Biochemist: Our target is a tetratricopeptide repeat domain protein from Bacteroidota: MRELQQRVEAFPEDPFWPHALGLELMSQERWEEAEAAFREALRRDPRHHPTHYQLGILYEKLGREAEAIAILREGMHLAEDARDLALLRDFRSKLVLYLGLDES

The starting binder is an antibody Fv, numbered sequentially along each chain: VH: EVQLVQSGPEVKKPGASIKVSCRASGYIFLLYSLTWVRQAPGQGLEWMGWIYPWSRKTNSAQKFQGRVTMTTDTSTSTAYMEVRSLRSDDTAVYYCARIDLVDDDDDGRDYWGQGTLVTVSS VL: DIVMTQSPLSLPVTLGQPASISCRSSRGLLNSNGNTFLNWFQQRPGQSPRRLIHNAKYRDSGVPDRFSGSGSRTDFTLKISRVEAEDVGVYYCMQDLPEFSTFGQGTKVEIK

A model of the two together, with the target as the first chain:
């Protein structure tokens, strides 16, 4: 934990370190702190679609459905633009569950 | 089953515009981009552009920029492609397609409309 | 500006014999993740196109195994191991890197 926080400060323009910190906080179920870390990653790089995916998972765990859909939608388009085909599939799989439920 | 059903054939004069429709069914329209491709008689396929229905983001081949507009109506799951200032060399069959971007080992699929013949003649 | 060049443009074949179609890209189509953004399409007479191969060498769902793709970076090949009557048509390569896509000119396969 402390090493990740030091790297976040040492590399203030790199979205990777706050993203990695967010993942660690997620594993410790520290949800609000994880969201803040992921938001810092997106402040550094708004197009960092791996962070969009993790925020989508976080919002899903917290029952914040509208926020999950919004961040997953944006991340899906960014993954397609980046040709990140594995995450593109994962984004779509998550969104199908939300959009399919509305059709029932 | 996924289907893309296009509007019927049309005859136009030079200088007019044409709007081709593509009605999608059998999948969640918002989750996939749609591509427009044309084919002049006896010629090869020519990529025109794509649209993301949810974001409405588009891109088009440079030769069509300024003349082509791609839109969607998400309430009817329908995509539209309009070509303005038609010329005789715009005579072609116009296709809409969903051409999935998939990882190497994943099941790949594509779906094409039946095509719309647009004839531009004086 | 990515140019896709196919060879040959016309390919008469004998039923039961192999066929081979080449496609060359003016730029590399490999990304950093190891995917190659090269597709092969078939258009039978009077029909809409159909994709056969994605990512240079992977068959789409329902495509017969007599079709295979190969190649790397800029040079690609579609092979039909034994041509059947239903394989008559025009075959296109297409690159689909970000922003825009480009088709090759097409290769007309017909039975001689």
């Amino acid at each position: 934990m402390r090493e990740l926080q030091q790297r976040v400060e040492a590399f203030p323009e790199d979205p990777f370190w706050p993203h990695a910190l967010g993942l660690e906080l997620m594993s410790q179920e520290r949800w609000e702190e994880a969201e803040a870390a992921f938001r810092e990653a997106l402040r550094r790089d708004p197009r960092h679609h791996p962070t969009h995916y993790q925020l989508g998972i976080l919002y899903e765990k917290l029952g914040r459905e509208a926020e999950a859909i919004a961040i997953l939608r944006e991340g899906m388009h960014l993954a397609e633009d980046a040709r990140d085909l594995a995450l593109l599939r994962d984004f779509r799989s998550k969104l199908v569950l939300y959009l399919g439920l509305d059709e029932s | 089953e996924v289907q893309l059903v296009q509007s019927g054939p049309e005859v136009k004069k030079p200088g007019a515009s044409i709007k081709v429709s593509c009605r999608a069914s059998g999948y969640i329209f918002l989750l996939y981009s749609l591509t427009w491709v044309r084919q002049a008689p006896g010629q090869g396929l020519e990529w025109m552009g794509w649209i993301y229905p949810w974001s409405r983001k588009t891109n088009s081949a440079q030769k069509f920029q300024g003349r082509v507009t791609m839109t969607t109506d998400t309430s009817t799951s329908t995509a539209y492609m309009e070509v303005r200032s038609l010329r005789s060399d715009d005579t072609a069959v116009y296709y809409c397609a969903r051409i999935d971007l998939v990882d190497d080992d994943d099941d790949g699929r594509d779906y094409w409309g039946q095509g719309t013949l647009v004839t531009v003649s004086s | 500006d990515i140019v896709m060049t196919q060879s040959p443009l016309s390919l008469p074949v004998t039923l039961g014999q192999p066929a081979s179609i080449s496609c060359r890209s003016s730029r590399g189509l490999l990304n950093s993740n190891g995917n190659t953004f090269l597709n092969w399409f078939q258009q039978r007479p009077g029909q809409s196109p159909r994709r056969l191969i994605h990512n240079a060498k992977y068959r789409d769902s329902g495509v017969p195994d007599r079709f295979s793709g190969s190649g790397s970076r800029t040079d690609f090949t579609l092979k039909i191991s034994r041509v059947e009557a239903e394989d008559v048509g025009v075959y296109y390569c297409m690159q689909d890197l970000p922003e825009f896509s480009t088709f090759g000119q097409g290769t007309k396969v017909e039975i001689k």

How does it sit?

Structural biologist: Heavy-chain I28, L31 and W54 cover a hydrophobic patch that includes target M76, L95, V96 and L99. Heavy-chain Y52 and S55 meet target H77, while heavy-chain L101 and the light-chain loops gather around target R83. All these structures are computed, and the binding outcomes are predictions drawn from them, not measurements.

Biochemist: The first candidate combines heavy-chain L31→F and L101→Y with light-chain L97→D. In that order, the leucines touch the target's hydrophobic patch and R92, its E80 and R83, and R83 alone. What is the net effect on binding?

Structural biologist: A large predicted loss. No reliable pose emerges, and this candidate cannot separate the effects of the three mutations.

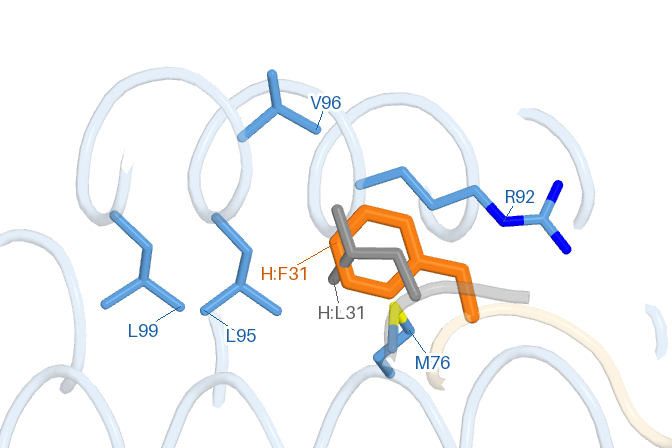
Heavy-chain L31→F near target M76, R92, L95, V96 and L99, with the old side chain gray, the new one orange and target residues blue. These views use one predicted model apiece and draw its polar contacts as dashes; the text goes by what most predictions agree on, which may be fewer bonds.

Biochemist: Light-chain N35 only grazes target L85. Is N35→D a better binder, a worse one, or equivalent?

Structural biologist: Far worse in the prediction, with no convincing placement on the target. A charge beside leucine may be costly, but so faint a contact hardly explains the size of the loss.

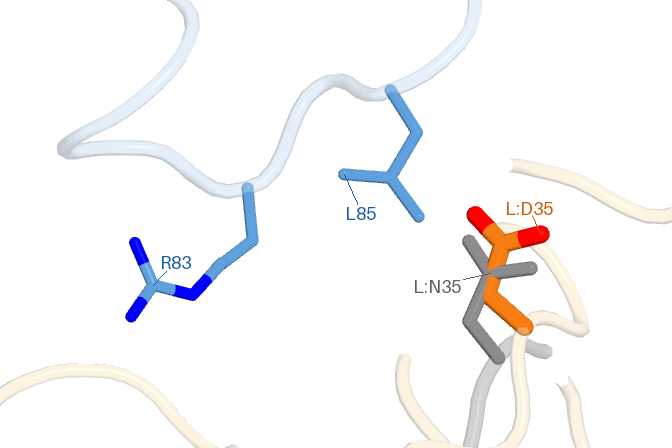
Light-chain N35→D near target R83 and L85.

Biochemist: Light-chain D96 makes a backbone hydrogen bond to target R83. What does D96→M do to affinity?

Structural biologist: It leaves predicted affinity about the same. The bond survives, presumably because it needs no particular side chain. We keep the starting design.

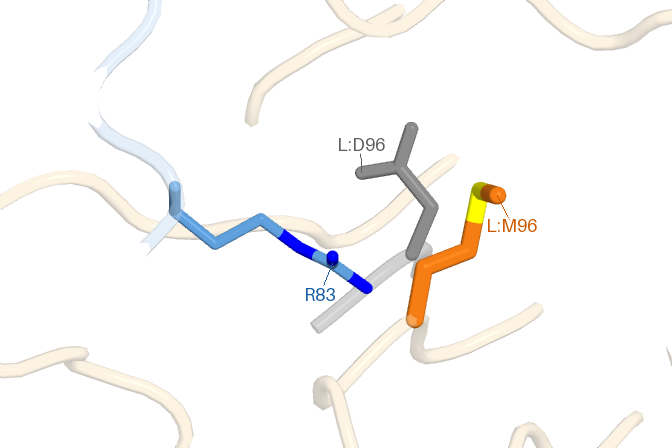
Light-chain D96→M beside target R83.

Biochemist: Heavy-chain L101 rests against target E80 and R83. Is L101→Y alone affinity-enhancing, reducing or neutral?

Structural biologist: Strongly affinity-reducing in the model, with no dependable pose. The ring is probably too bulky for this site, and could by itself account for the first candidate's result.

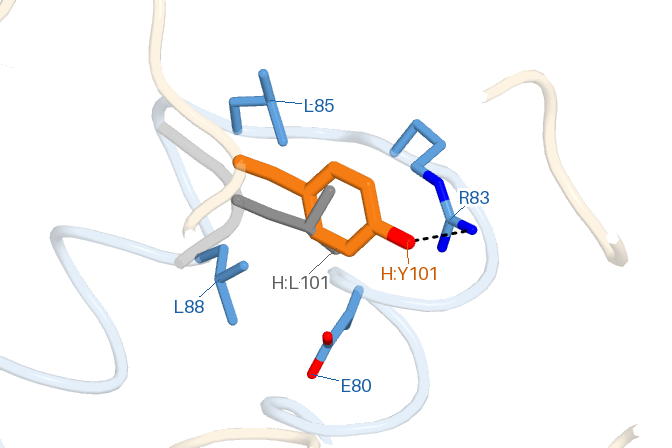
Heavy-chain L101→Y among target E80, R83, L85 and L88.

Biochemist: Light-chain E99 has no lasting target contact. If E99→D were the only difference, would binding remain the same?

Structural biologist: No, it is predicted to increase, and this becomes the running best. The aspartate just brushes target R83, while light-chain N35 settles against target L85. The shorter side chain may help neighbouring loops fit.

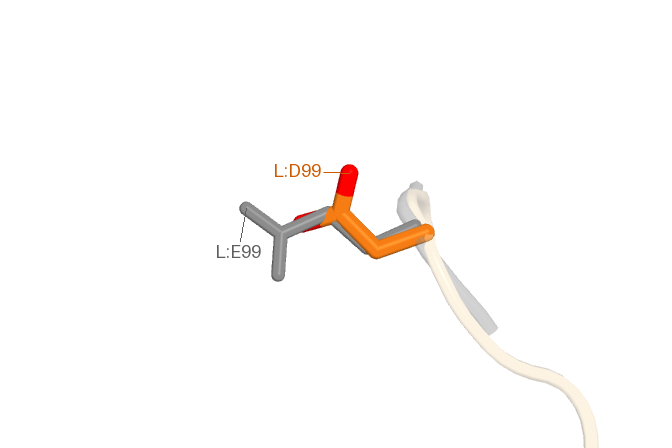
Light-chain E99→D, with no target residue close enough to be drawn.

Biochemist: Back to light-chain D96 and its backbone bond to target R83. What is the net effect of D96→W?

Structural biologist: A loss in predicted binding. Tryptophan keeps the bond and lies against target R83 and L85, but light-chain N35 and F37 lose that leucine, and heavy-chain W54 loses its backbone bond to target R73. The large ring seems to displace useful contacts.

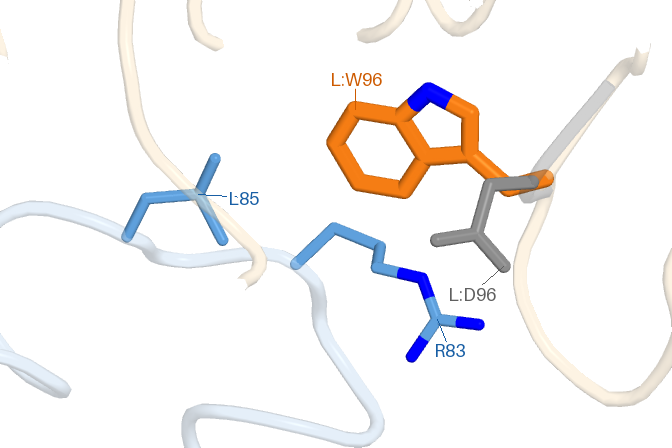
Light-chain D96→W beside target R83 and L85.

Biochemist: Heavy-chain S55 touches target H77. Is S55→M better, worse or equivalent?

Structural biologist: A better predicted binder, so it joins the running best. Methionine reaches both target R73 and H77, and heavy-chain K57 now contacts and hydrogen-bonds to that histidine. A long, flexible side chain probably covers this helix face more fully.

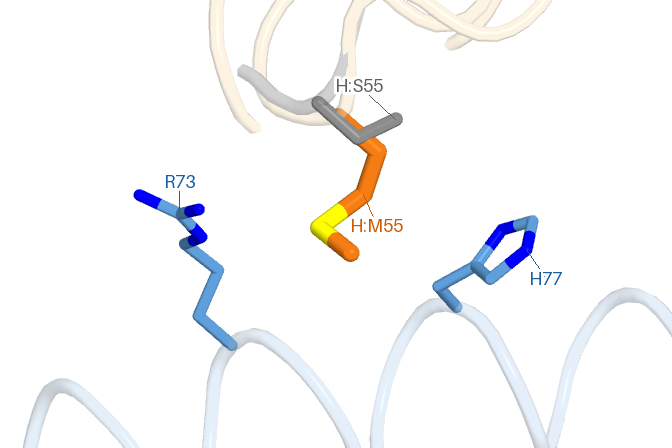
Heavy-chain S55→M beside target R73 and H77.

Biochemist: Light-chain L97 also bonds to target R83 through its backbone. What does L97→V do to affinity?

Structural biologist: It reduces predicted affinity. The bond remains, but light-chain F37 loses contact with target L85. Valine branches close to the backbone, which may shift the local packing.

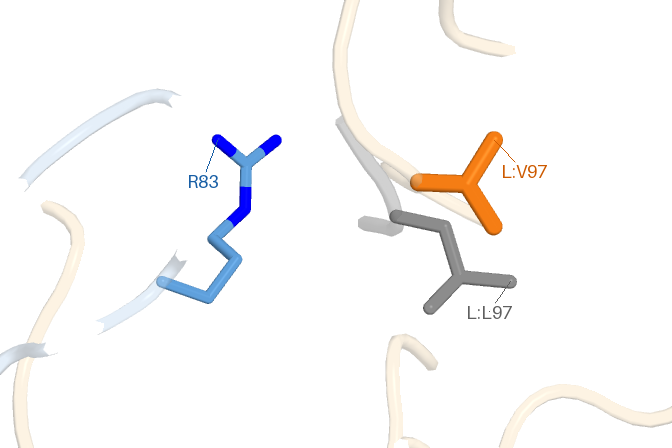
Light-chain L97→V beside target R83.

Biochemist: Heavy-chain W54 spans target I69, R73, M76, L95 and L99. How would you categorise W54→L?

Structural biologist: As sharply reducing predicted affinity. Leucine reaches only target R73 and M76, while heavy-chain I28 and L31 trade target L99 for target L101. It appears too small to bridge the patch as tryptophan does.

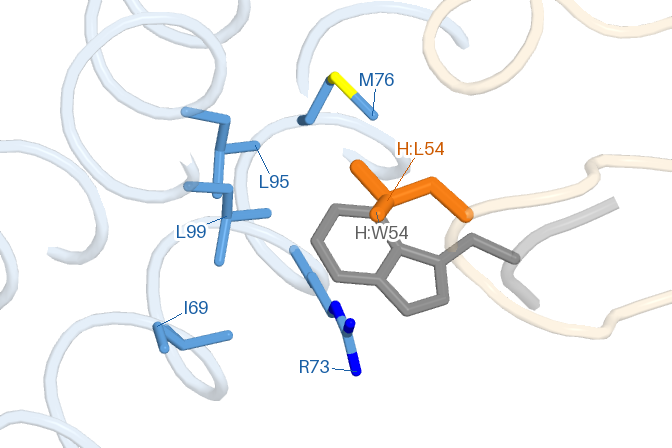
Heavy-chain W54→L among target I69, R73, M76, L95 and L99.

Biochemist: Heavy-chain Y52 lies against target M76 and H77. With only Y52→N, would binding remain the same?

Structural biologist: Yes, roughly, by prediction, so the running best stands. Asparagine hydrogen-bonds to target H77, while heavy-chain W54 loses target I69 and L95. New polar contacts may offset the lost packing.

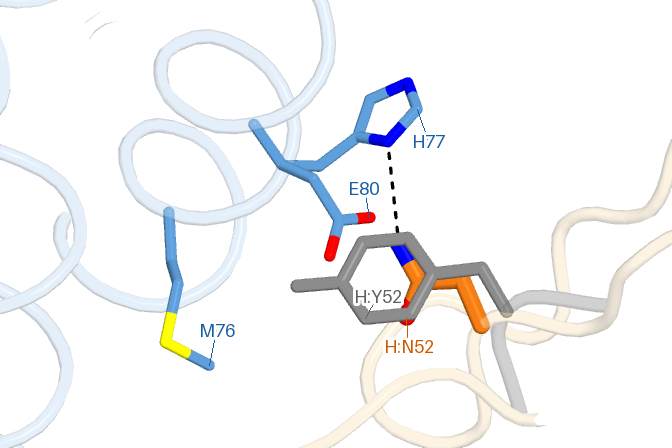
Heavy-chain Y52→N near target M76, H77 and E80.

Biochemist: Now heavy-chain Y27→N, W54→V and K57→Q. The tyrosine grazes target E103, the tryptophan spans the hydrophobic patch, and the lysine bonds to target H77. What is the net effect?

Structural biologist: A large loss in modelled binding. Asparagine bonds to the backbone of target D102 and glutamine keeps the histidine bond, but valine touches only target R73. Losing tryptophan is a plausible cause, given the leucine result, though it is not isolated here.

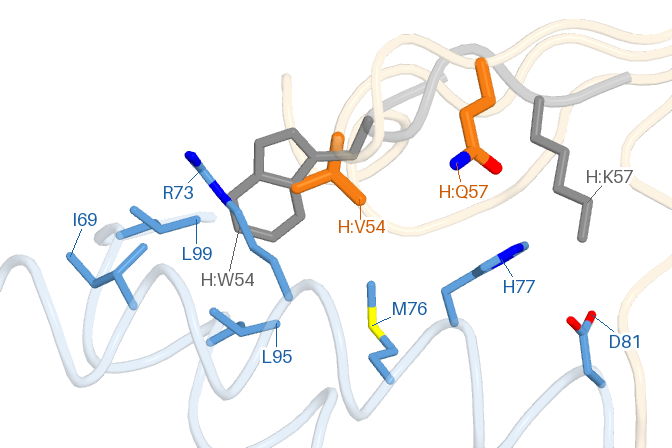
Heavy-chain W54→V and K57→Q, with target residues including R73, M76, H77, L95 and L99.

Biochemist: Light-chain P98 sits against target R83. Is P98→L better, worse or equivalent?

Structural biologist: About equivalent in the prediction, and not carried forward. A backbone hydrogen bond to that arginine replaces the packing, apparently an even exchange.

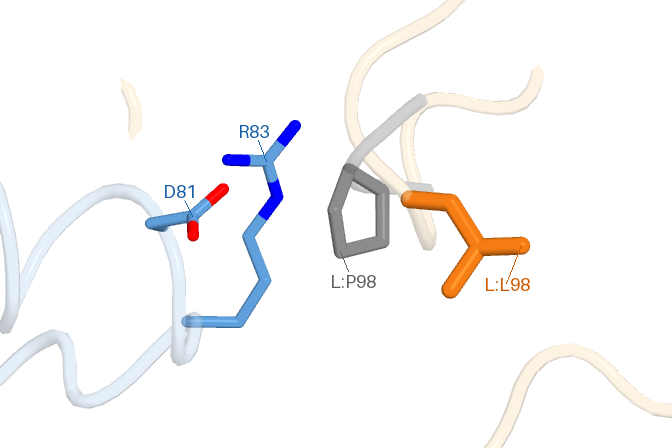
Light-chain P98→L near target D81 and R83.

Biochemist: Take light-chain N35→F, F37→D and L97→R. The asparagine touches target L85, the leucine bonds to target R83, and the phenylalanine contacts both. What happens to affinity?

Structural biologist: It is predicted to fall. Aspartate forms a salt bridge with target R83, but the other two only skim that arginine, and none contacts target L85. The charge pair seemingly cannot repay the lost packing and backbone bond, although no single mutation can be blamed.

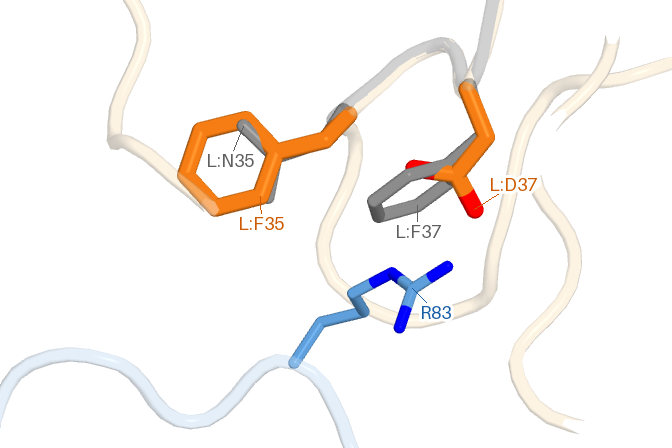
Light-chain F37→D and N35→F near target R83, with the old binder laid onto the new pose.

Biochemist: Return to heavy-chain L101, against target E80 and R83. How would you categorise L101→D?

Structural biologist: Strongly affinity-reducing, by prediction, and no trustworthy pose emerges. Aspartate removes nonpolar surface and may be repelled by target E80, despite the nearby arginine.

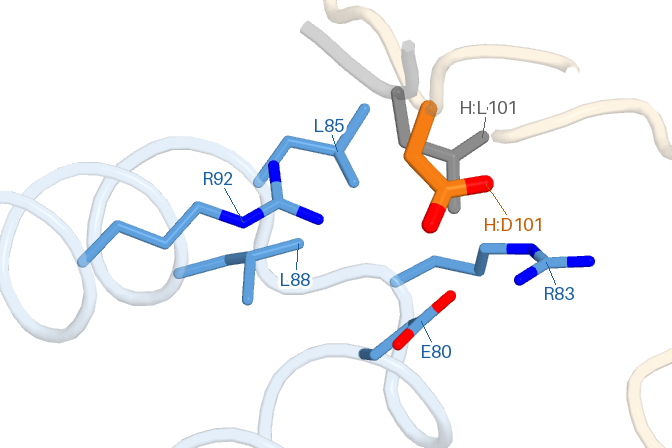
Heavy-chain L101→D among target E80, R83, L85, L88 and R92.

Biochemist: If heavy-chain L101→V were the only difference, at that same contact, would binding remain the same?

Structural biologist: No, it is expected to drop steeply. Valine touches target E80, R83 and L85, and light-chain D96 gains a salt bridge to that arginine. However, heavy-chain I28 and L31 lose some of their hydrophobic contacts. Leucine's exact shape may set how the whole binder sits.

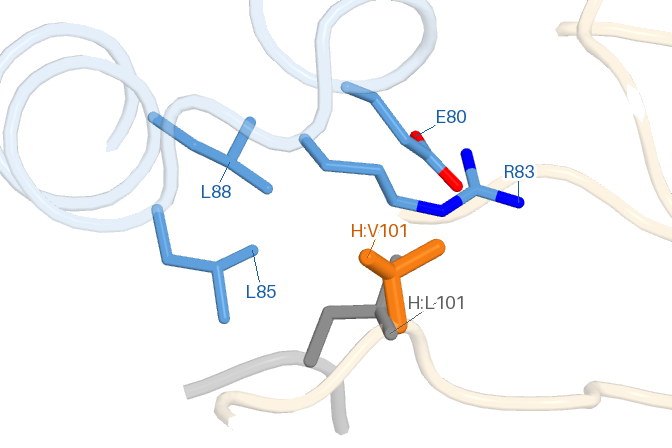
Heavy-chain L101→V among target E80, R83, L85 and L88.

Biochemist: Heavy-chain Y32 leans on target R92. What is the net effect of Y32→F?

Structural biologist: Essentially none is predicted, so the running best stays. Phenylalanine keeps the contact, suggesting that the hydroxyl contributes little.

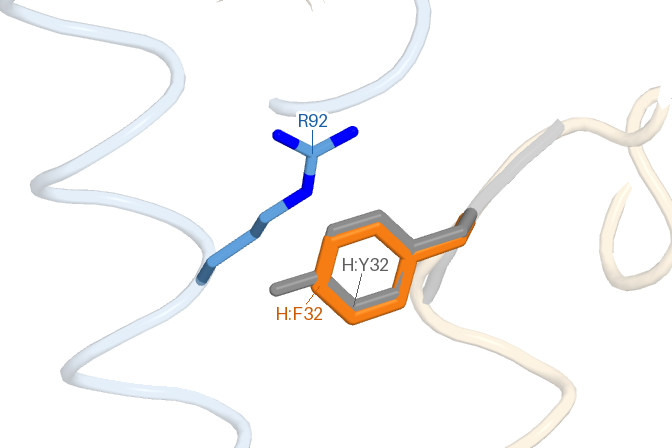
Heavy-chain Y32→F beside target R92.

Biochemist: Consider heavy-chain L31→I and L101→S with light-chain N35→T. The originals touch, respectively, the target's hydrophobic patch and R92, its E80 and R83, and its L85. Better, worse or equivalent?

Structural biologist: A far worse predicted binder, without a credible pose. Serine at heavy-chain 101 is suspect, given the other replacements there, but either companion mutation may contribute.

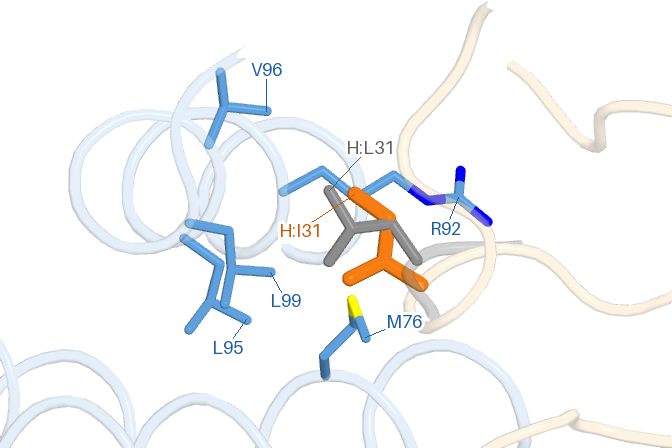
Heavy-chain L31→I near target M76, R92, L95, V96 and L99, with the variant laid onto the earlier design's pose.

Biochemist: Now heavy-chain Y32→F, Y52→R and R109→F. The first tyrosine touches target R92, the second target M76 and H77, and the arginine has no stable target contact. What do they do to affinity?

Structural biologist: They raise predicted affinity, giving a new running best. Heavy-chain R52 hydrogen-bonds to target H77 and forms salt bridges with target E80 and D81. Heavy-chain F32 keeps its contact, heavy-chain F109 makes no steady one, and heavy-chain I28 shifts to target L101 and D102. Pairing with the two acids plausibly helps, but no candidate isolates that mutation.

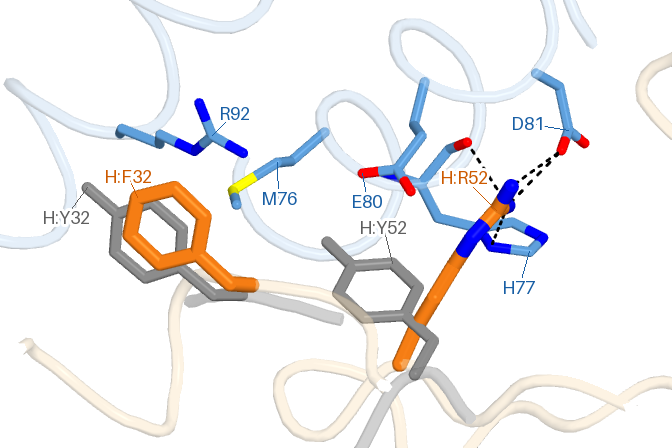
Heavy-chain Y52→R and Y32→F near target M76, H77, E80, D81 and R92.

Biochemist: Which design is best overall?

Structural biologist: That one, with a confidently modelled interface and far better predicted binding than the start. It carries light-chain E99→D and heavy-chain Y32→F, Y52→R, S55→M and R109→F: VH: EVQLVQSGPEVKKPGASIKVSCRASGYIFLLFSLTWVRQAPGQGLEWMGWIRPWMRKTNSAQKFQGRVTMTTDTSTSTAYMEVRSLRSDDTAVYYCARIDLVDDDDDGFDYWGQGTLVTVSS VL: DIVMTQSPLSLPVTLGQPASISCRSSRGLLNSNGNTFLNWFQQRPGQSPRRLIHNAKYRDSGVPDRFSGSGSRTDFTLKISRVEAEDVGVYYCMQDLPDFSTFGQGTKVEIK

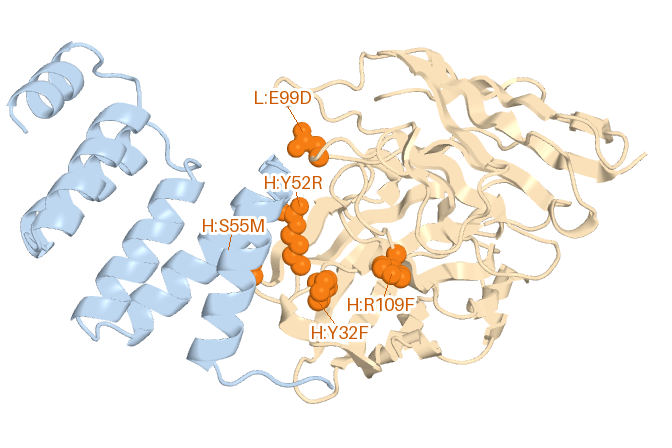
The whole final complex, with the target pale blue, the binder pale orange and side chains that differ from the start as orange spheres.

Biochemist: So what does this target want from a binder?

Structural biologist: The predictions favor two heavy-chain anchors: leucine at 101, against target E80, R83 and L85, and tryptophan at 54, against target R73 and M76. Around them, they favor methionine at heavy-chain 55 and, less certainly, arginine at heavy-chain 52 facing target E80 and D81. Heavy-chain L31 and either tyrosine or phenylalanine at heavy-chain 32 cover target R92.

On the light chain, they favor aspartate at 99 and keeping N35, F37 and L97 near the target's R83 and L85. They argue against replacing heavy-chain L101, even with valine, shrinking heavy-chain W54, or placing aspartate at light-chain 35 or tryptophan at light-chain 96. Judge any new contact by what it displaces, since even an added salt bridge can accompany weaker predicted binding when hydrophobic packing is lost.